Side-chain substitutions in a minibinder against a putative acetyltransferase

The target is a putative acetyltransferase: MKFAVTPEPWDAEDGARLRSMQRSELDARYGSDDHEPGSAPSAEDITVFLVARNHEGTAIACGALRRLDAASAEIKRMFVLPHHRGSGAATAVLRSLEAEAARLGLSELKLETGTAQPDAIRFYEREGYRLIDNFGPYEGEPLSVCYARSLV

The starting design is a helical minibinder of 94 residues: SELEELKKSAEEAIEKVKEEVPKAKSVKELEDFIIEELLKIFRKFKKNKEFKEFLFKFFLKMGKTNFKSKEELGEFFVKEMEGFIEFLKELIAQ

Computed backbone of the complex, before any changes:
């Protein structure tokens, strides 16, 4: 396996740095720091946080789950370092998040991504996620598109 | 009016993208340019219902499409934007 994908503390340095890099990338794309609908994830509401490390031990990707209800969770903070994109790291994190969700007894994963992020759209569709109506804080948002996958 | 200003912005975006097609080094680079131009319009017209509906549909369609070349992407953008401009012309005429 090319990557070790394991749980790490939300507040640990490498995870925080990856999420900060994601925020900077998105802020630059949207031209502001107020573009995320809904509440930002926090240590209190994140059920699972995973970090992918390469053979050198470098943290190169991350992703998180936030519980939505008894049967489902939302994927949050999926990010891969730019120079490691196309390496399979995003898929490795995604499949590990799905495995963790199944272990917790969840039957569905949902996510929101930006309509202005075509690479993310292509990624989730390629990985078997289907388009769903925007849900929760994403309803009516022209820059949000939502996907889901059944785990059962 | 706001619709006439939006139409003008859409027309300007067509010209900018046409100029960028030969300059872009790849489909991805042209895609990023298109996204940036449309987000500039969105920031100016972020409460406009007609543009919000167009933008959602356009970005979703673009993201689901595997363009064979930057020329194909450019043609797609122009066609979609011209359709939107025609829709705006009908609204303005009301």
């Amino acid at each position: 396996m090319k990557f070790a994908v394991t749980p790490e503390p939300w507040d640990a340095e490498d995870g925080a740095r990856l999420r900060s890099m994601q925020r900077s990338e998105l802020d630059a794309r949207y031209g502001s720091d107020d573009h995320e609908p809904g509440s930002a994830p926090s240590a209190e509401d994140i059920t699972v946080f995973l970090v992918a490390r390469n053979h050198e031990g470098t943290a190169i990707a991350c992703g998180a789950l936030r519980r939505l209800d008894a049967a489902s969770a939302e994927i949050k903070r999926m990010f891969v370092l730019p120079h490691h994109r196309g390496s399979g790291a995003a898929t490795a994190v995604l499949r590990s998040l799905e495995a963790e969700a199944a272990r917790l007894g969840l039957s569905e994963l949902k996510l929101e991504t930006g309509t202005a992020q075509p690479d993310a759209i292509r990624f989730y569709e390629r990985e078997g996620y289907r388009l769903i109506d925007n849900f929760g804080p994403y309803e009516g948002e022209p820059l949000s598109v939502c996907y889901a996958r059944s785990l059962v | 009016s706001e619709l006439e200003e939006l139409k003008k912005s859409a027309e300007e975006a067509i010209e900018k993208v046409k100029e960028e097609v030969p300059k872009a080094k790849s489909v991805k680079e042209l895609e990023d340019f298109i996204i940036e131009e449309l987000l500039k319009i969105f920031r100016k017209f972020k409460k406009n219902k007609e543009f919000k509906e167009f933008l959602f549909k356009f970005f979703l369609k673009m993201g689901k499409t595997n363009f064979k070349s930057k020329e194909e992407l450019g043609e797609f953008f122009v066609k979609e934007m011209e359709g939107f401009i025609e829709f705006l012309k009908e609204l303005i005429a009301q």

The binder lays its second and third helices across a largely nonpolar surface formed by target Thr115, Ala116, Pro118, Pro142, Leu143 and Val145. Target Arg29 and Tyr30 border this patch, as does a target helix carrying Asp119, Ile121, Arg122 and Glu125. All structures and effects on binding described here come from computational prediction, with no laboratory measurement behind them. Each round is compared with the working design, the best variant up to that point.

Round 1. The substitutions are Leu39→Arg/Asn66→Gln. Leu39, on the binder's second helix, nestles among target Arg29, Tyr30, Ala116 and Leu143, while loop residue Asn66 only grazes target Arg122. With both changes, the complex is predicted to form far less readily, and the starting design stays. No reliable binding arrangement emerges. The likely cause is a positive charge forced into a greasy site beside target Arg29, though the two substitutions are not tested separately.

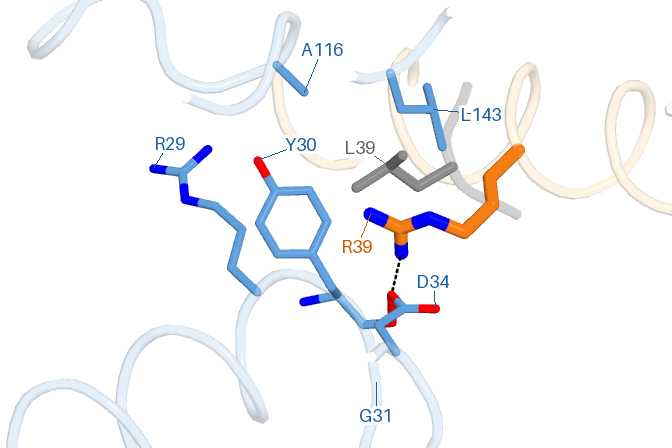
Leu39→Arg, with the old side chain in gray, the new one in orange, and target residues including Arg29, Tyr30, Ala116 and Leu143 in blue. Here and below, any dashes link polar atoms that lie close in one sampled model; some don't hold up in repeat predictions, and the text doesn't count them.

Round 2. Next comes Arg43→Glu/Lys52→Leu. Binder Arg43 hydrogen-bonds to the backbone of target Tyr30, and binder Lys52 rests on target Pro142. Predicted binding comes out weaker than for the working design, so the pair is dropped. Glu43 finds no lasting partner, Leu52 hardly reaches the proline, and the binder shifts, losing packing against target Pro118, Pro142 and Leu143. Glutamate cannot donate a hydrogen bond as arginine does, which may contribute.

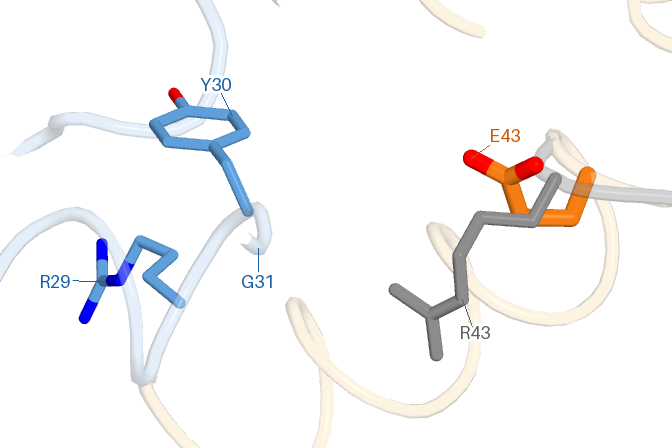
Arg43→Glu beside target Arg29, Tyr30 and Gly31.

Round 3. Met62→Gln alters a third-helix residue whose backbone hydrogen-bonds to target Arg122. The substitution has a neutral influence on modelled binding and is not kept. Gln62 makes the same bond, presumably because a main-chain interaction asks little of the side chain.

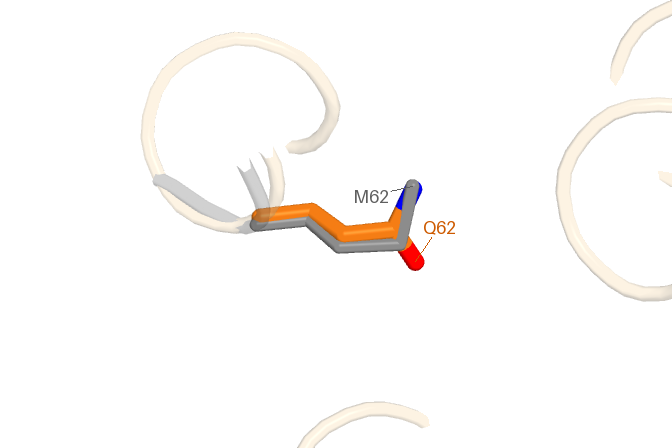
Met62→Gln, with no target residue near enough to draw.

Round 4. Consider Lys64→Arg, at the end of the third helix, where the lysine lies against target Glu125 and forms a salt bridge with it. The change helps predicted binding greatly and enters the working design. Arg64 has the same partner and the same kinds of contact, so these alone do not explain the size of the gain. Its flat guanidinium group may meet the carboxylate with better reach and geometry.

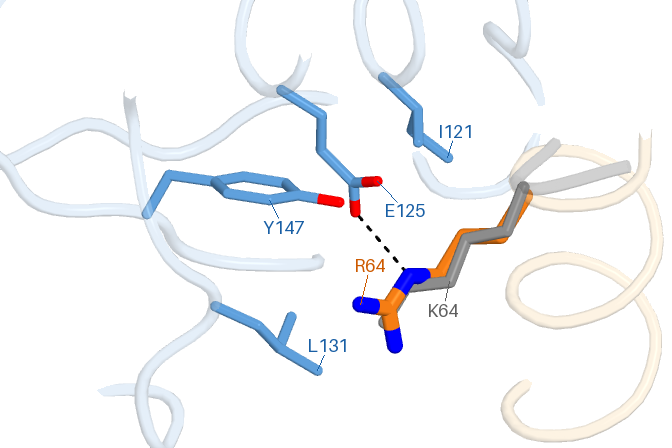
Lys64→Arg with target Ile121, Glu125, Leu131 and Tyr147.

Round 5. In Leu38→Gly/Gly63→Ala, the second-helix leucine has no regular contact with the target, and the third-helix glycine offers only a backbone hydrogen bond to target Arg122. The complex is expected to form more readily, and both substitutions are carried forward. Ala63 keeps the bond and settles against target Pro118 and Ile121. Binder Leu60 also reaches Ile121, while some packing around target Pro142 and Leu143 is lost or rearranged. A methyl group that fills a small gap and steadies the helix is a plausible explanation, but Gly38 may share the credit.

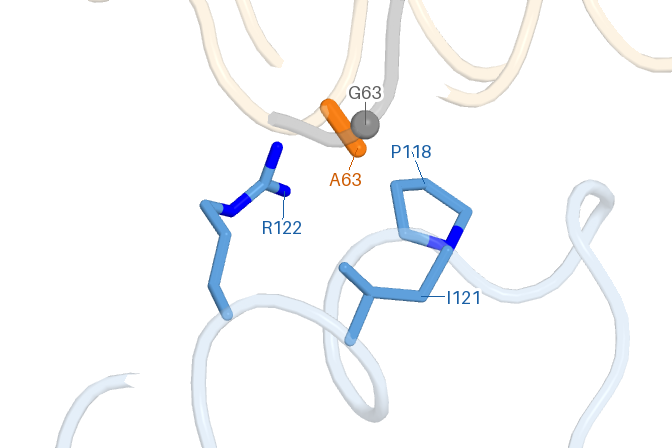
Gly63→Ala with target Pro118, Ile121 and Arg122.

Round 6. Ala63→Ile/Arg64→Lys enlarges the residue facing target Pro118 and Ile121 and restores lysine opposite target Glu125. Computed binding comes out far weaker, and the working design stands. Ile63 adds contacts with target Thr115 and Arg122, but binder Leu60 parts from Ile121, and Lys64 retains its salt bridge without the packing. Given round 4, losing the arginine could explain much of the drop. Isoleucine may also wedge the surfaces apart.

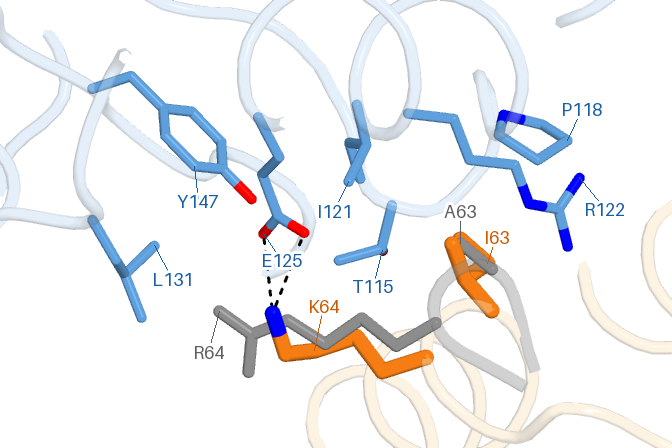
Ala63→Ile/Arg64→Lys among target residues including Thr115, Pro118, Ile121, Arg122 and Glu125.

Round 7. Arg43→Trp replaces the second-helix side chain that bonds to the backbone of target Tyr30. Its predicted influence on binding is neutral, so arginine remains. Trp43 bonds to the same backbone, binder Asp32 and Ile35 engage target Arg29, and binder Phe56 loses target Leu143. The indole can also donate a hydrogen bond, which suggests that this ability matters more here than positive charge.

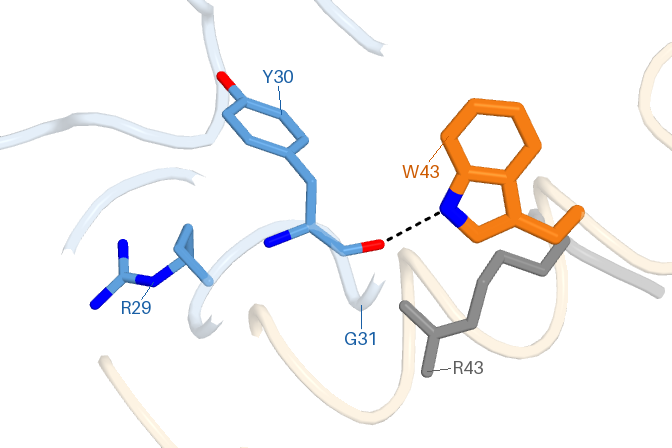
Arg43→Trp beside target Arg29, Tyr30 and Gly31.

Round 8. Take Phe42→His/Phe56→Ile. Binder Phe42 covers target Pro142 and Leu143 from the second helix, and Phe56 meets target Thr115 and Leu143 from the third. The pair hurts modelled binding badly and is set aside. His42 holds only Leu143, while Ile56 touches Thr115 and Pro142. New contacts elsewhere with target Arg29 and Thr115 do not compensate. Either the loss of the phenyl rings or an awkward fit of the branched isoleucine could be responsible.

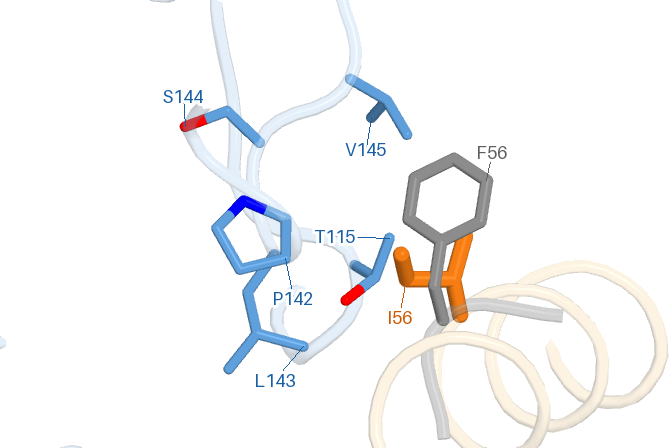
Phe56→Ile with target Thr115 and Pro142 through Val145.

Round 9. Phe42→His/Phe56→Gly replaces the same two rings over target Thr115, Pro142 and Leu143. The complex is predicted to form more readily, and this becomes the working design. His42 again leans on Leu143, and Gly56 scarcely meets the target. Elsewhere, binder Lys46 and Lys52 gain salt bridges to target Asp34 and Glu141, respectively, and binder Arg43 lies against target Gly31. Only position 56 differs from round 8, so glycine is clearly preferred to isoleucine alongside His42. Removing the side chain may let the binder settle so that its flanking charges find partners. The histidine's own contribution is unknown.

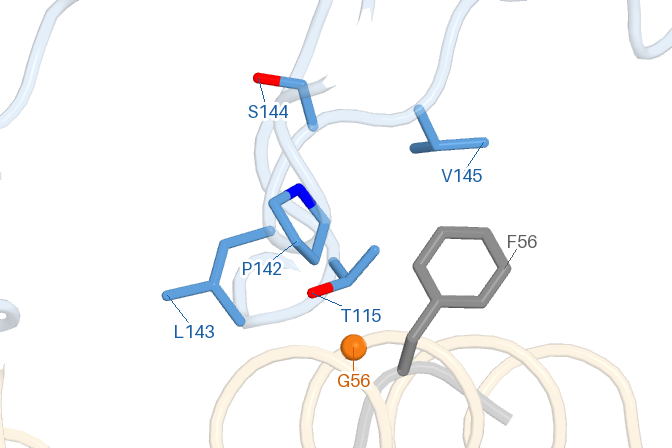
Phe56→Gly with target Thr115 and Pro142 through Val145.

Round 10. Arg43→Lys/Lys46→Leu changes the arginine at target Tyr30 and Gly31 and the loop lysine paired with target Asp34. Predicted binding comes out about equal to that of the working design, which is retained. Lys43 hydrogen-bonds to the Gly31 backbone, while Leu46 makes no persistent contact. The Asp34 salt bridge therefore looks dispensable, at least in this combination.

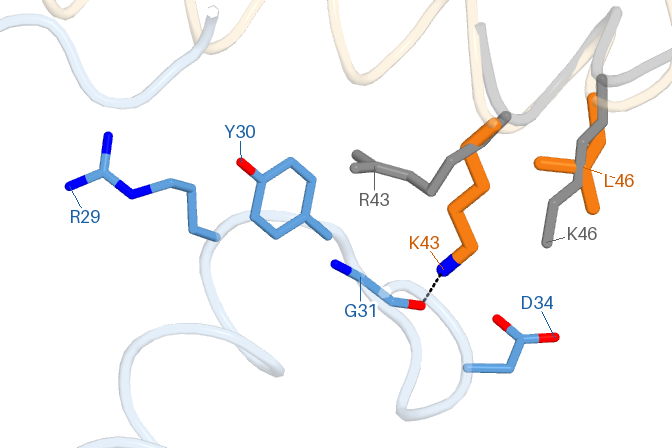
Arg43→Lys/Lys46→Leu with target Arg29, Tyr30, Gly31 and Asp34.

Round 11. Glu50→Asp/Lys89→Glu involves residues on the third and fourth helices, neither in regular contact with the target. The pair is neutral for computed binding and is not adopted. The new side chains also stay off the interface, which probably explains the indifference, although binder Glu53 loses its contact with target Pro142.

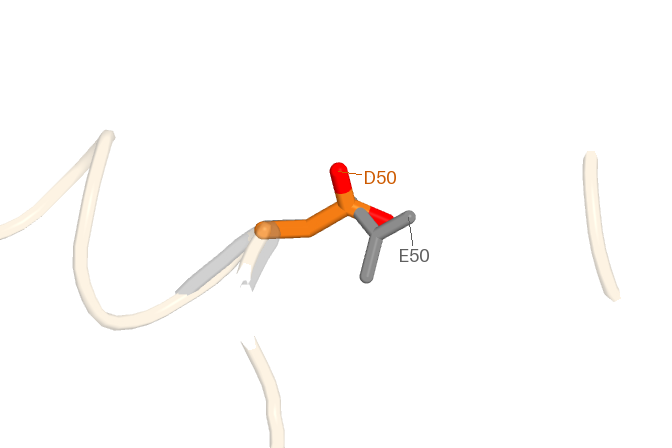
Glu50→Asp, with no target residue within drawing range.

Round 12. Now take Lys28→Arg/Leu60→Phe. Binder Lys28 pairs with target Asp119 close to the like-charged target Arg122, and binder Leu60 sits on target Ile121 and Val145. Predicted binding hardly changes, and neither substitution is kept. Arg28 inherits both the attraction and the likely repulsion. Phe60 spreads farther, onto target Thr115 and Leu131, but leucine may already supply most of the useful burial.

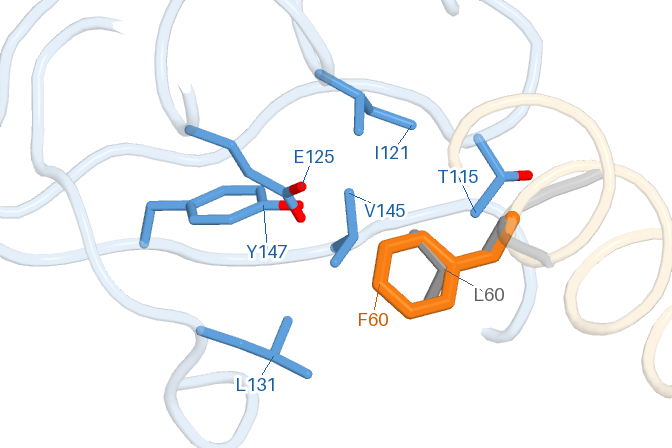
Leu60→Phe among target residues including Thr115, Ile121, Leu131 and Val145.

Round 13. Leu55→Ile reshapes a third-helix side chain that rests on target Leu143. The complex is expected to form about as readily, so leucine stays. Ile55 only brushes Leu143, while binder Leu60 picks up target Thr115. Either these changes offset each other or close packing at position 55 contributes little.

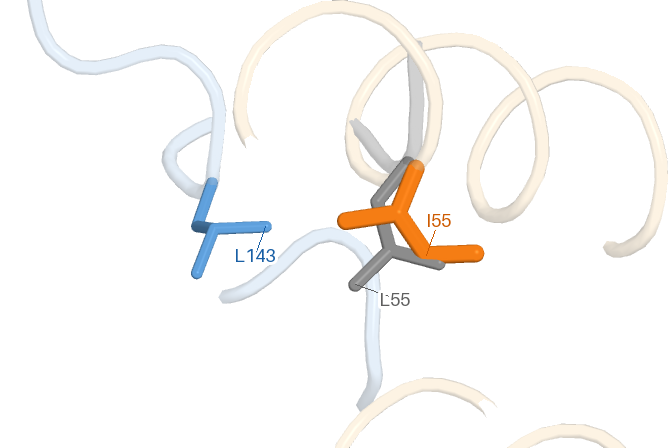
Leu55→Ile beside target Leu143.

Round 14. Lys89→Glu/Glu90→Lys swaps neighboring charges on the fourth helix, where neither residue engages the target. Modelled binding comes out level with the working design, and the swap is left behind. Both positions remain out of contact and the net charge is unchanged, so the target probably senses little difference.

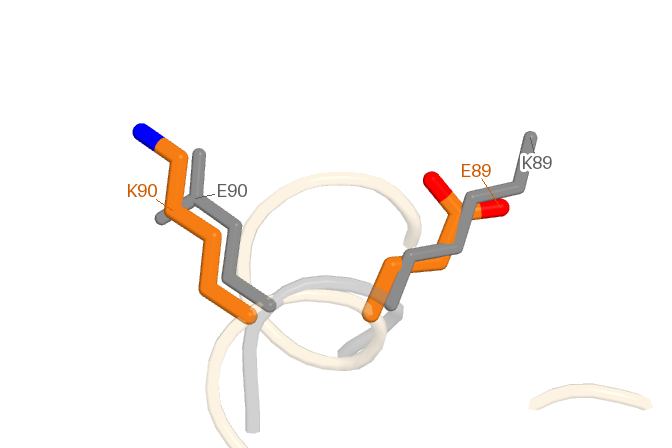
Lys89→Glu/Glu90→Lys, with no target residue close enough to show.

Round 15. Glu53→Phe/Phe59→Leu acts on the third helix, where Glu53 touches target Pro142 and Phe59 covers target Thr115 and Ala116. The predicted influence on binding is neutral, leaving the working design in place. Phe53 merely skims the proline, and Leu59 keeps both of the old ring's partners. The added aromatic group apparently finds little surface to bury.

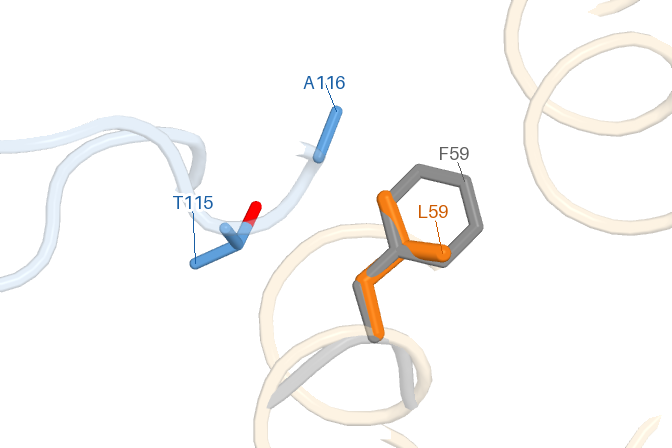
Phe59→Leu with target Thr115 and Ala116.

Round 16. Consider Phe59→Leu alone, again opposite target Thr115 and Ala116. It leaves computed binding essentially unchanged and is not carried forward. Leucine preserves both contacts, so this spot seems to need nonpolar bulk without requiring a ring. The result also argues against large opposing effects hidden in round 15.

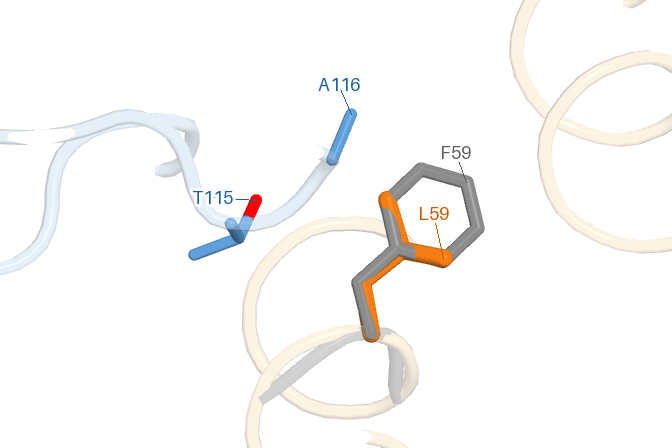
Phe59→Leu facing target Thr115 and Ala116.

Round 17. Lys28→Arg/Leu55→Val revisits the binder's salt bridge to target Asp119 and its packing against target Leu143. The complex is predicted to form about as readily, and the working design holds. Arg28 keeps the bridge and now lies against target Arg122, Val55 hardly reaches Leu143, and binder Leu60 gains target Thr115. As in rounds 12 and 13, both positions appear tolerant of conservative changes.

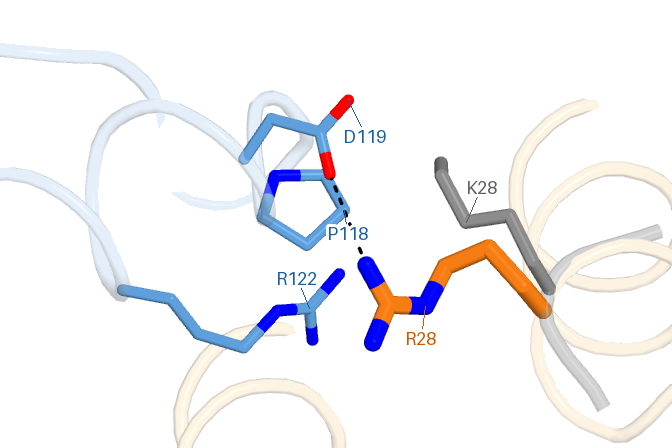
Lys28→Arg with target Pro118, Asp119 and Arg122.

Round 18. His42→Pro/Lys46→Gln replaces the histidine on target Leu143 and the lysine bridging to target Asp34. Predicted binding comes out weaker, so both are discarded. Pro42 has no stable contact, Gln46 just grazes target Tyr30, and binder Arg43 loses its packing against target Gly31. Since round 10 gives up the same salt bridge without evident cost, proline is the likelier cause: it removes the Leu143 contact and may distort the second helix.

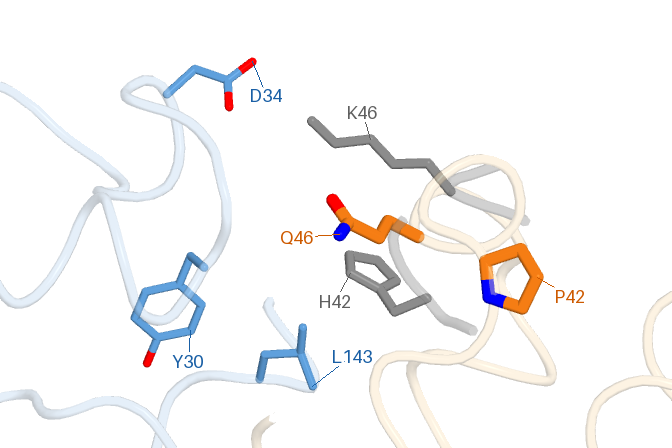
His42→Pro/Lys46→Gln with target Tyr30, Asp34 and Leu143.

The best design overall is that of round 9, which carries Leu38→Gly/Phe42→His/Phe56→Gly/Gly63→Ala/Lys64→Arg. Its interface is modelled with confidence, and its predicted binding is far better than that of the starting design.

Its sequence is: SELEELKKSAEEAIEKVKEEVPKAKSVKELEDFIIEEGLKIHRKFKKNKEFKEFLGKFFLKMARTNFKSKEELGEFFVKEMEGFIEFLKELIAQ

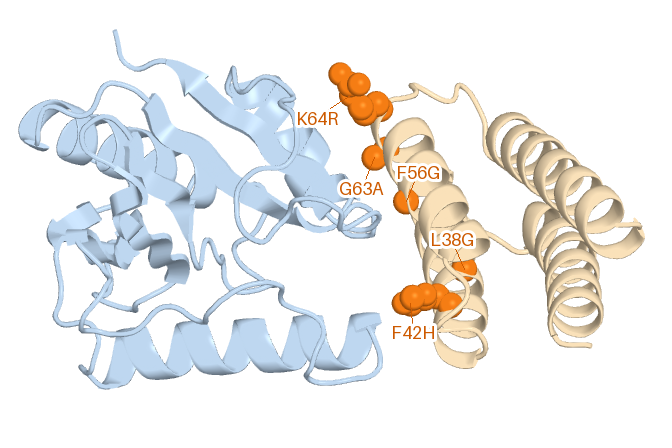
The final complex, with the target in pale blue, the binder in pale orange, and side chains that differ from the start as orange spheres.

For this target, the predictions favor a nonpolar center with polar partners around its rim. Binder Ile35, Leu39, Phe59 and Leu60 form that center over target Thr115, Ala116, Pro118, Ile121 and Val145, with Leu55 beside target Leu143. Positions 55, 59 and 60 accept the other hydrophobic side chains tried. The clearest single preference is arginine at binder position 64, opposite target Glu125. Small residues are favored at 63 and 56, with the caveat that Ala63 arrives together with Gly38, and Gly56 together with His42.

At the rim, the favored design pairs binder Lys28, Glu31 and Lys52 with target Asp119, Arg122 and Glu141, respectively. Binder position 43 appears to suit a hydrogen-bond donor for the target backbone at Tyr30 or Gly31. The predictions argue against lysine at 64 and, less certainly because each comes with a second substitution, against arginine at 39, proline at 42, glutamate at 43 with leucine at 52, and isoleucine at 56 or 63. Larger side chains that simply touch more of the target bring no predicted gain in these variants.